# Mutating a minibinder against a pyridoxamine 5'-phosphate oxidase family protein

The target was a bacterial protein of the pyridoxamine 5'-phosphate oxidase family. Its binding site was built largely from loops, with a few strand and helix residues, and carried several arginines.

Target sequence: MTLKEYFTTTEGTAVLSTADREGNVNSAIYARPHVMDDGRLAFLMRERLSYANISSNPRAAYLFKENGPGYQGKRLILNKVDESDDQELVESLRRTSHGSKKGDDITRVVYFQVTKELPLVGSGE

The starting binder, 70 residues long: GKLRISLDGVFKLADEPGISRADAEQIDNLARIMLDENADEDDGLIDVDLMARFDSPEIARRFYAFVRSQ

The binder's second helix lay along target A28 to A31, its first helix reached target R46 and R48, and a loop met target S97 and H98. All structures and binding effects described here were computed, and none was measured. Each trial mutated the working design, meaning the best one found up to that point.

1. D15→E, A24→D and N29→V were predicted to impair binding severely. Binder D15 had formed salt bridges with target R46 and R48, A24 had rested against R48, and N29 had hydrogen-bonded to the backbone of target I29. Valine's side chain cannot make that bond, but the variant could not be placed reliably, so the cause stayed uncertain.

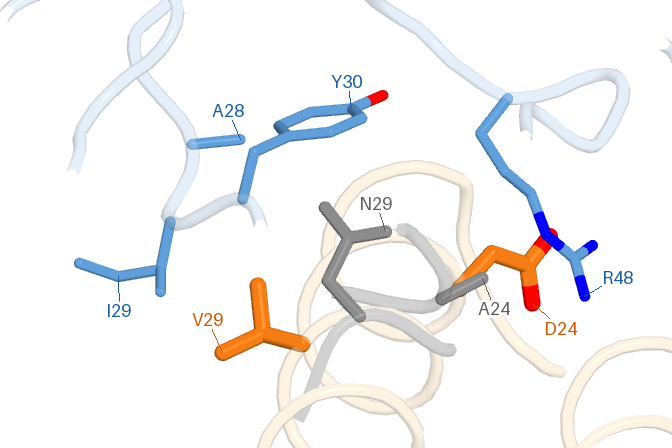
N29→V and A24→D overlaid on the earlier pose near target I29, Y30 and R48, with old side chains gray, new ones orange and target residues blue. The close-ups each come from a single predicted structure, whose polar contacts are dashed; the text counts only contacts that most of the models share.

2. Together, A14→E, D15→W and G44→I greatly diminished predicted binding. No dependable complex emerged. Binder A14 and G44 had only grazed the target, so a plausible cost was exchanging the charge of D15, paired with two target arginines, for a bulky neutral ring.

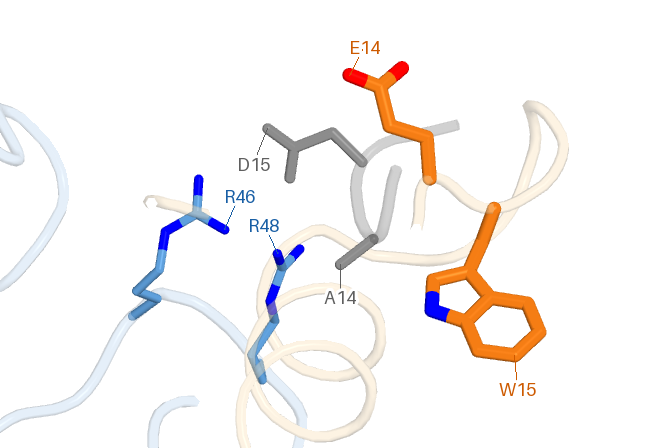
D15→W and A14→E on the earlier pose, beside target R46 and R48.

3. Q26→N alone was predicted to improve binding, and it entered the working design. Asparagine kept glutamine's packing against target I29 and its hydrogen bond to that residue's backbone, while giving up contact with target A28. The shorter amide may have made the same bond with less flexibility to lose.

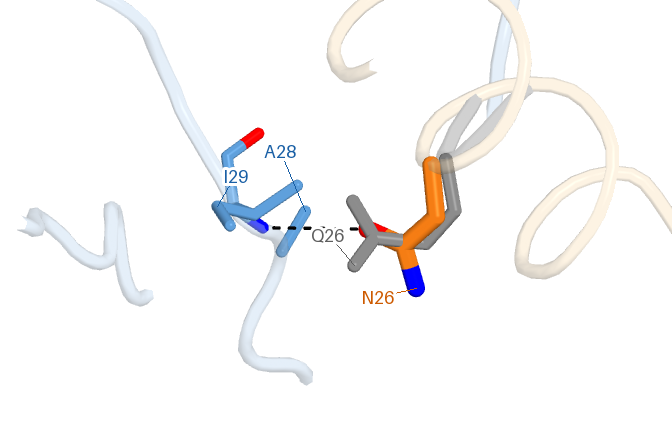
Q26→N beside target A28 and I29.

4. With D8→E, R21→K and E41→Q, predicted binding was sharply impaired. Binder position 8 escaped the like charge of target D104, and binder L7 gained contact with target G99. However, lysine at 21 kept only target L49 where arginine had also lain against R48, and position 41 lost its faint contacts. Those losses may have outweighed the gains.

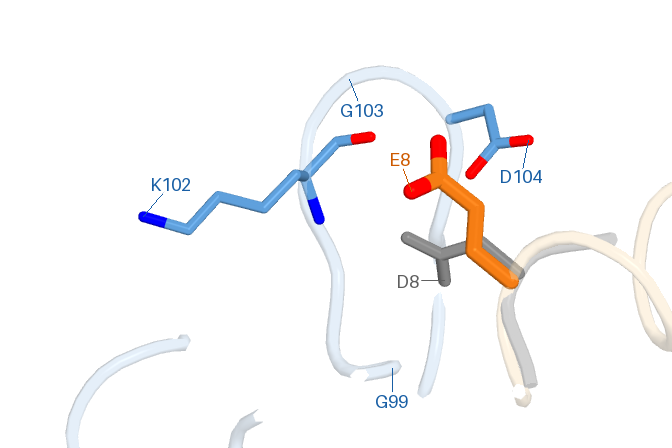
D8→E near target G99, K102 and D104.

5. N26→Q, A31→G and E37→Q were predicted to diminish binding greatly. The restored glutamine again met target A28 and I29, while binder positions 31 and 37 had no lasting contact before or after. Undoing trial 3 probably contributed, but the contacts did not explain so large a drop.

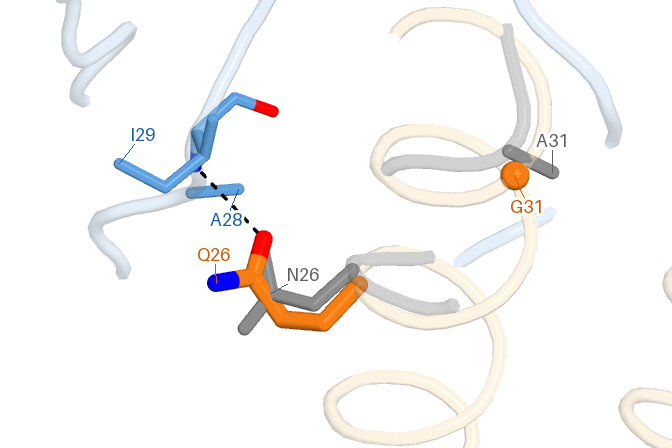
N26→Q and A31→G, with target A28 and I29.

6. The single mutation N26→K was predicted to impair binding badly, leaving no credible bound arrangement. Lysine replaced the compact amide that had bonded to the backbone of target I29. Its length and positive charge probably suited this arginine-rich site poorly.

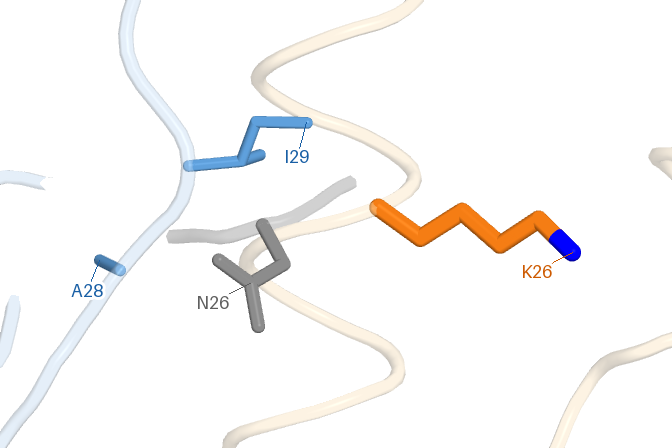
N26→K superimposed on the earlier pose, by target A28 and I29.

7. Combining E25→I, R32→Y and D43→K diminished predicted binding steeply, and the binder's position became uncertain. Binder E25 had hydrogen-bonded to target Y30 and to both the side chain and backbone of S50, which isoleucine cannot do. Replacing binder R32, which had bonded to target T107, and reversing a loop charge could also have mattered.

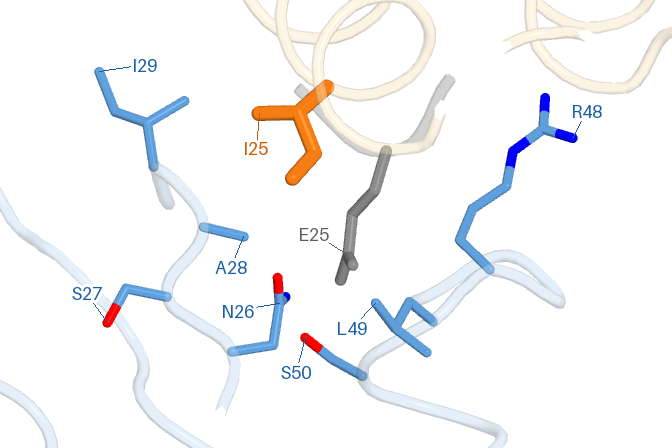
E25→I on the earlier pose, among target A28, R48 and S50.

8. N29→D, L30→P and I33→V were predicted to impair binding heavily. All three original residues had leaned on target I29, and the variant found no convincing fit. Proline may have distorted the binder's second helix, while aspartate lacks asparagine's hydrogen-bond donor and valine offers less surface than isoleucine.

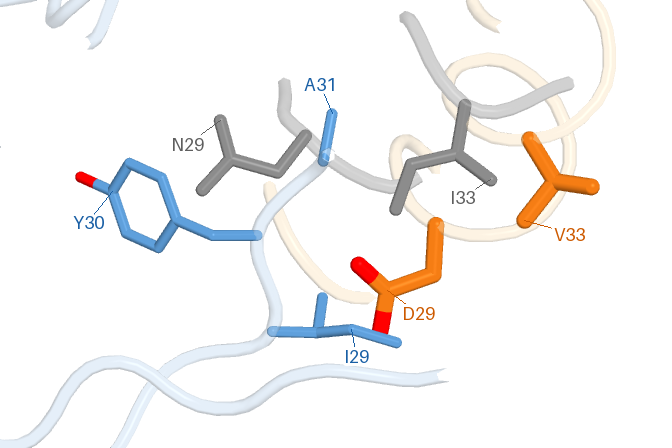
I33→V and N29→D on the earlier pose, along target I29, Y30 and A31.

9. A31→G, R32→E and D55→L were predicted to boost binding, and all three were carried forward. Binder position 32 traded a hydrogen bond to target T107 for a salt bridge with target R94, whose charge had sat close to the binder's arginine in the starting design. Elsewhere, binder L7, E25 and D28 gained contacts with target R94, N26 and R46, respectively, while binder R21 lost its packing. The charge reversal was the likeliest cause, since the other two mutated positions made no steady contact, but it was never tested alone.

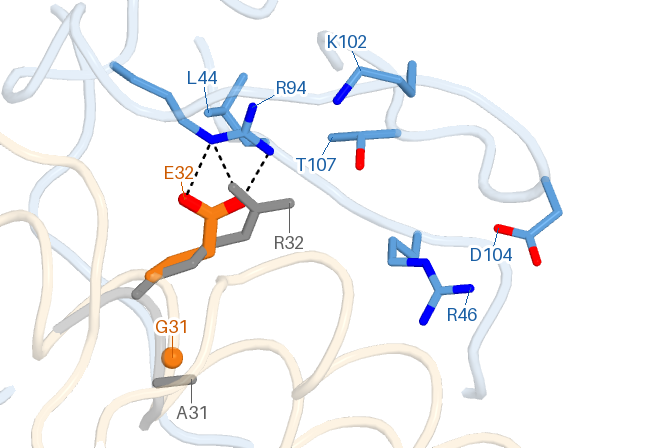
R32→E and A31→G, with target L44, R46, R94 and T107.

10. L30→H was predicted to impair binding. Histidine sat more fully against target I29 than leucine had, and binder R21 regained target L49, so the contacts did not explain the loss. Histidine's weaker preference for helices was one possibility.

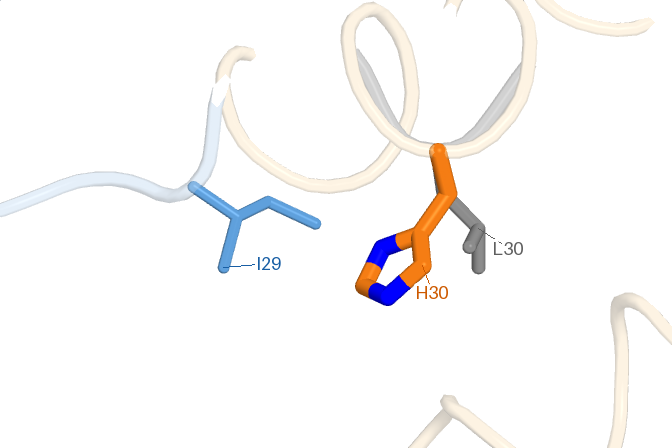
L30→H next to target I29.

11. D42→A left predicted binding essentially unchanged and was not adopted. In this working design the aspartate only brushed target T96, S97 and H98, and alanine still brushed H98. The loop carboxylate apparently contributed little at this stage.

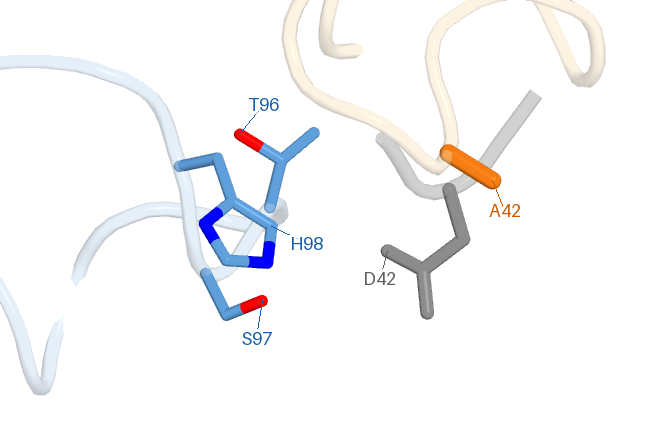
D42→A beside target T96, S97 and H98.

12. The set L35→I, E37→Q and D40→P improved predicted binding and joined the working design. Binder Q37 settled against target E11 and hydrogen-bonded to the backbone of G12, which glutamate had only skimmed. Removing a negative charge may have allowed that approach. Binder I35 stayed marginal, P40 made no steady contact, and R21 recovered target L49, so credit could not be assigned to one mutation. Binder G31 and Q37 had both featured in trial 5, suggesting that its loss depended on Q26 or the surrounding sequence.

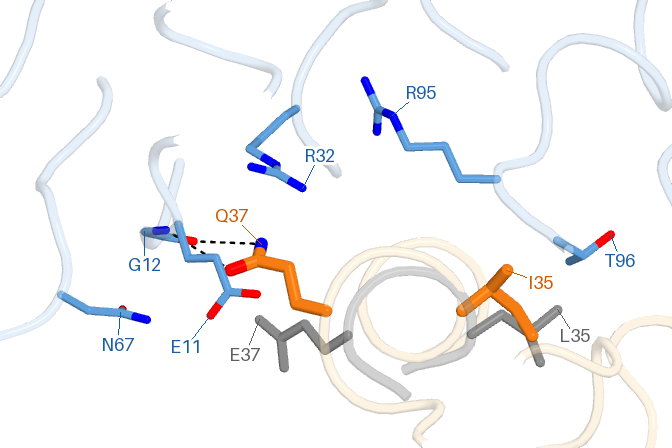
E37→Q and L35→I, with target E11, G12 and T96.

13. F11→Y, D15→E and D28→E were predicted to diminish binding sharply. Binder Y11 added a hydrogen bond to target R94, and E28 kept both salt bridges, but E15 held only target R46 and lost R48. Binder R21 also lost target L49, and E25 lost its bond to target N26. The longer acids may have fitted the arginine pair less well despite their unchanged charge.

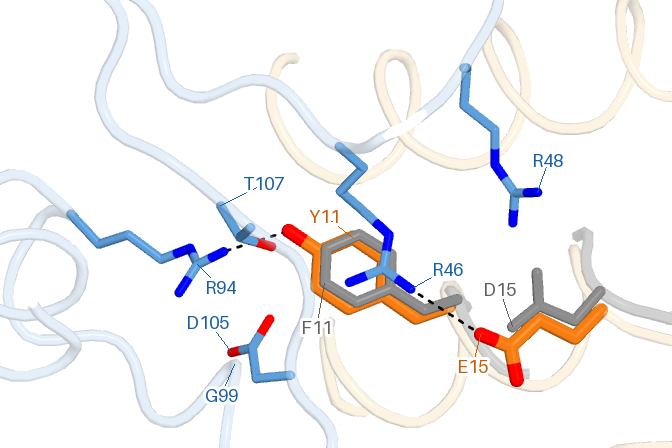
F11→Y and D15→E near target R46, R48 and R94.

14. After D28→Y, N29→H and L30→V, predicted binding was severely impaired, with no trustworthy placement. Binder D28 had paired with target R46 and R48, and N29 had bonded to the backbone of target I29. Rings at these positions removed a charge and may have crowded the interface.

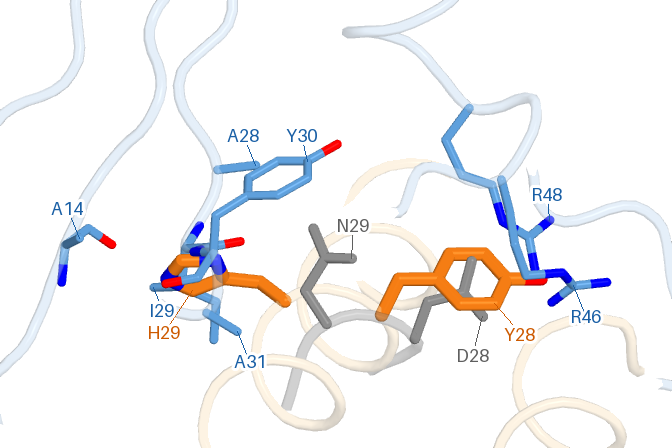
D28→Y and N29→H on the earlier pose, near target I29, Y30, R46 and R48.

15. R21→T, E25→R and D43→E greatly diminished predicted binding, and the complex was left unresolved. Binder R21 had rested on target L49, while E25 had hydrogen-bonded to target N26, Y30 and S50. Arginine at 25 probably broke that network and would have brought a positive charge near target R48.

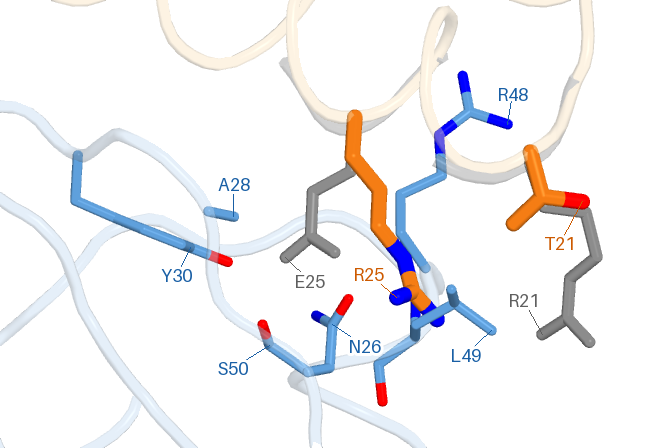
E25→R and R21→T on the earlier pose, with target Y30, R48, L49 and S50.

16. D8→H, N26→I and D28→W were predicted to impair binding drastically. No reliable binding mode was found. Binder D8 had no steady partner, so suspicion fell on losing the bond from binder N26 to the target backbone and the salt bridges from D28 to target R46 and R48.

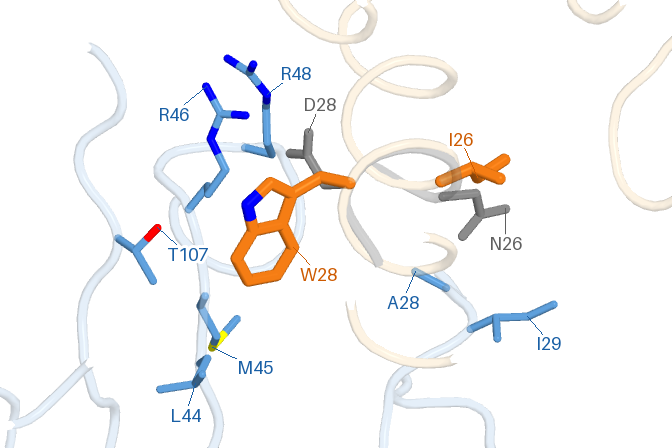
D28→W and N26→I, with target A28, I29, R46 and R48.

17. With A14→S, R21→Y and L30→I, predicted binding was greatly diminished, and the binder had no well-defined position. Binder A14 and L30 had made only glancing contacts, while R21 had lain against target L49. A rigid ring may have fitted there poorly, but these modest contacts offered no clear explanation.

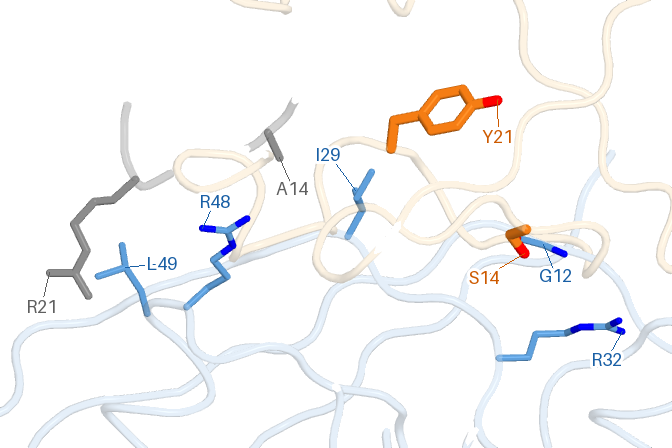
R21→Y and A14→S on the earlier pose, near target R48 and L49.

18. A14→S, E25→P and D42→Q were predicted to impair binding severely, and no convincing complex formed. Proline could not supply the hydrogen bonds of binder E25 and probably strained the helix. Binder D42 had by then been hydrogen-bonding to target S97, so its replacement may have added to the cost.

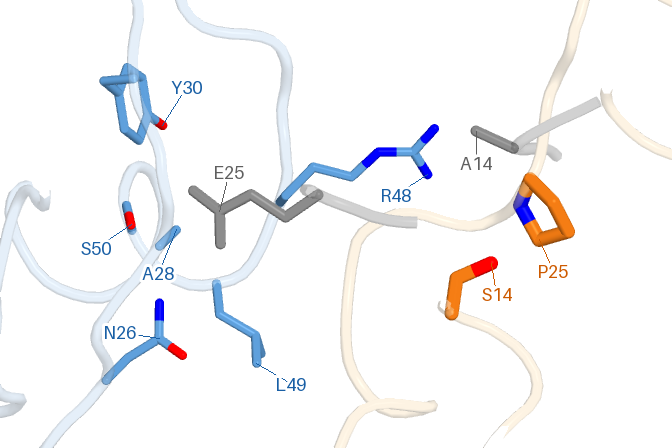
E25→P and A14→S on the earlier pose, with target N26, Y30, R48 and S50.

19. N29→V, D42→T and G44→N diminished predicted binding by a wide margin. Valine still touched target I29 and Y30 but lost the backbone hydrogen bond. Binder T42 let go of target S97, although N44 bonded to it instead. The binder shifted, breaking the bond from E25 to target N26 and the salt bridge from D36 to target R32. The amide at 29 may have helped hold the helix in register.

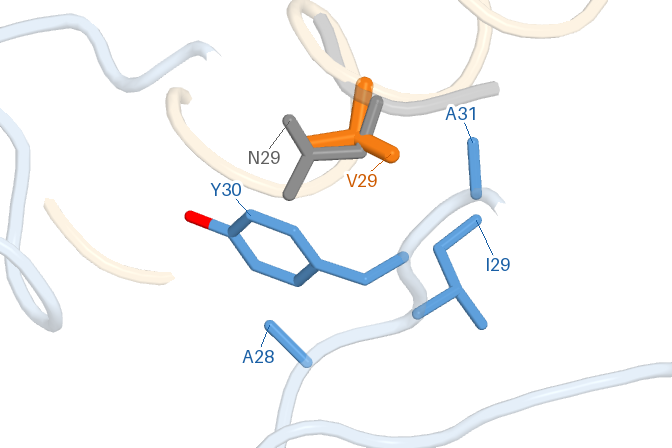
N29→V beside target A28, I29, Y30 and A31.

The best design overall came from trial 12 and was predicted to bind far better than the start. It carried Q26→N, A31→G, R32→E, L35→I, E37→Q, D40→P and D55→L.

Final sequence: GKLRISLDGVFKLADEPGISRADAENIDNLGEIMIDQNAPEDDGLIDVDLMARFLSPEIARRFYAFVRSQ

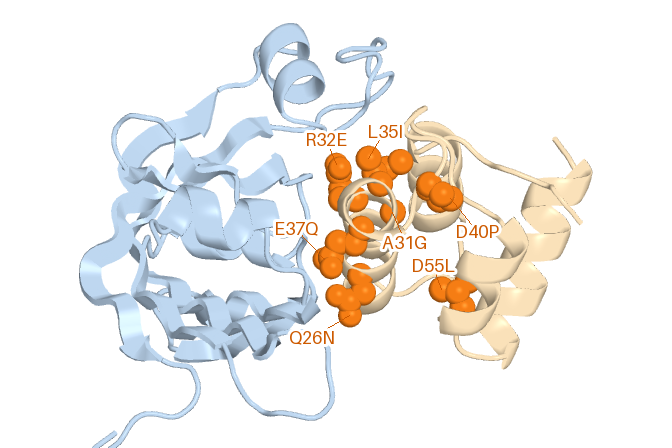
The final complex, with the target pale blue, the binder pale orange and side chains that differ from the start as orange spheres.

The predictions favored a binder that met the target's arginines with acids: short aspartates at 15 and 28 for target R46 and R48, glutamate at 32 for target R94, and aspartate at 36 for target R32 and R95. Binder E25 supplied hydrogen bonds to target N26, Y30 and S50. Neutral amides suited the exposed target backbone, with binder N26 and N29 bonding to I29, and Q37 to G12. Around these, binder L7, F11, R21 and A24 rested on target R94, R46, L49 and R48, respectively, and binder I33 covered target I29 to A31. Binder D42 bonded to target S97, though its side chain had earlier seemed dispensable.

Single mutations argued against lysine or glutamine at binder position 26 and histidine at 30. Less directly, because the mutations came in groups, the predictions disfavored lengthening or removing the acids at 15 and 28, replacing R21, E25 or N29, and putting proline into the second helix.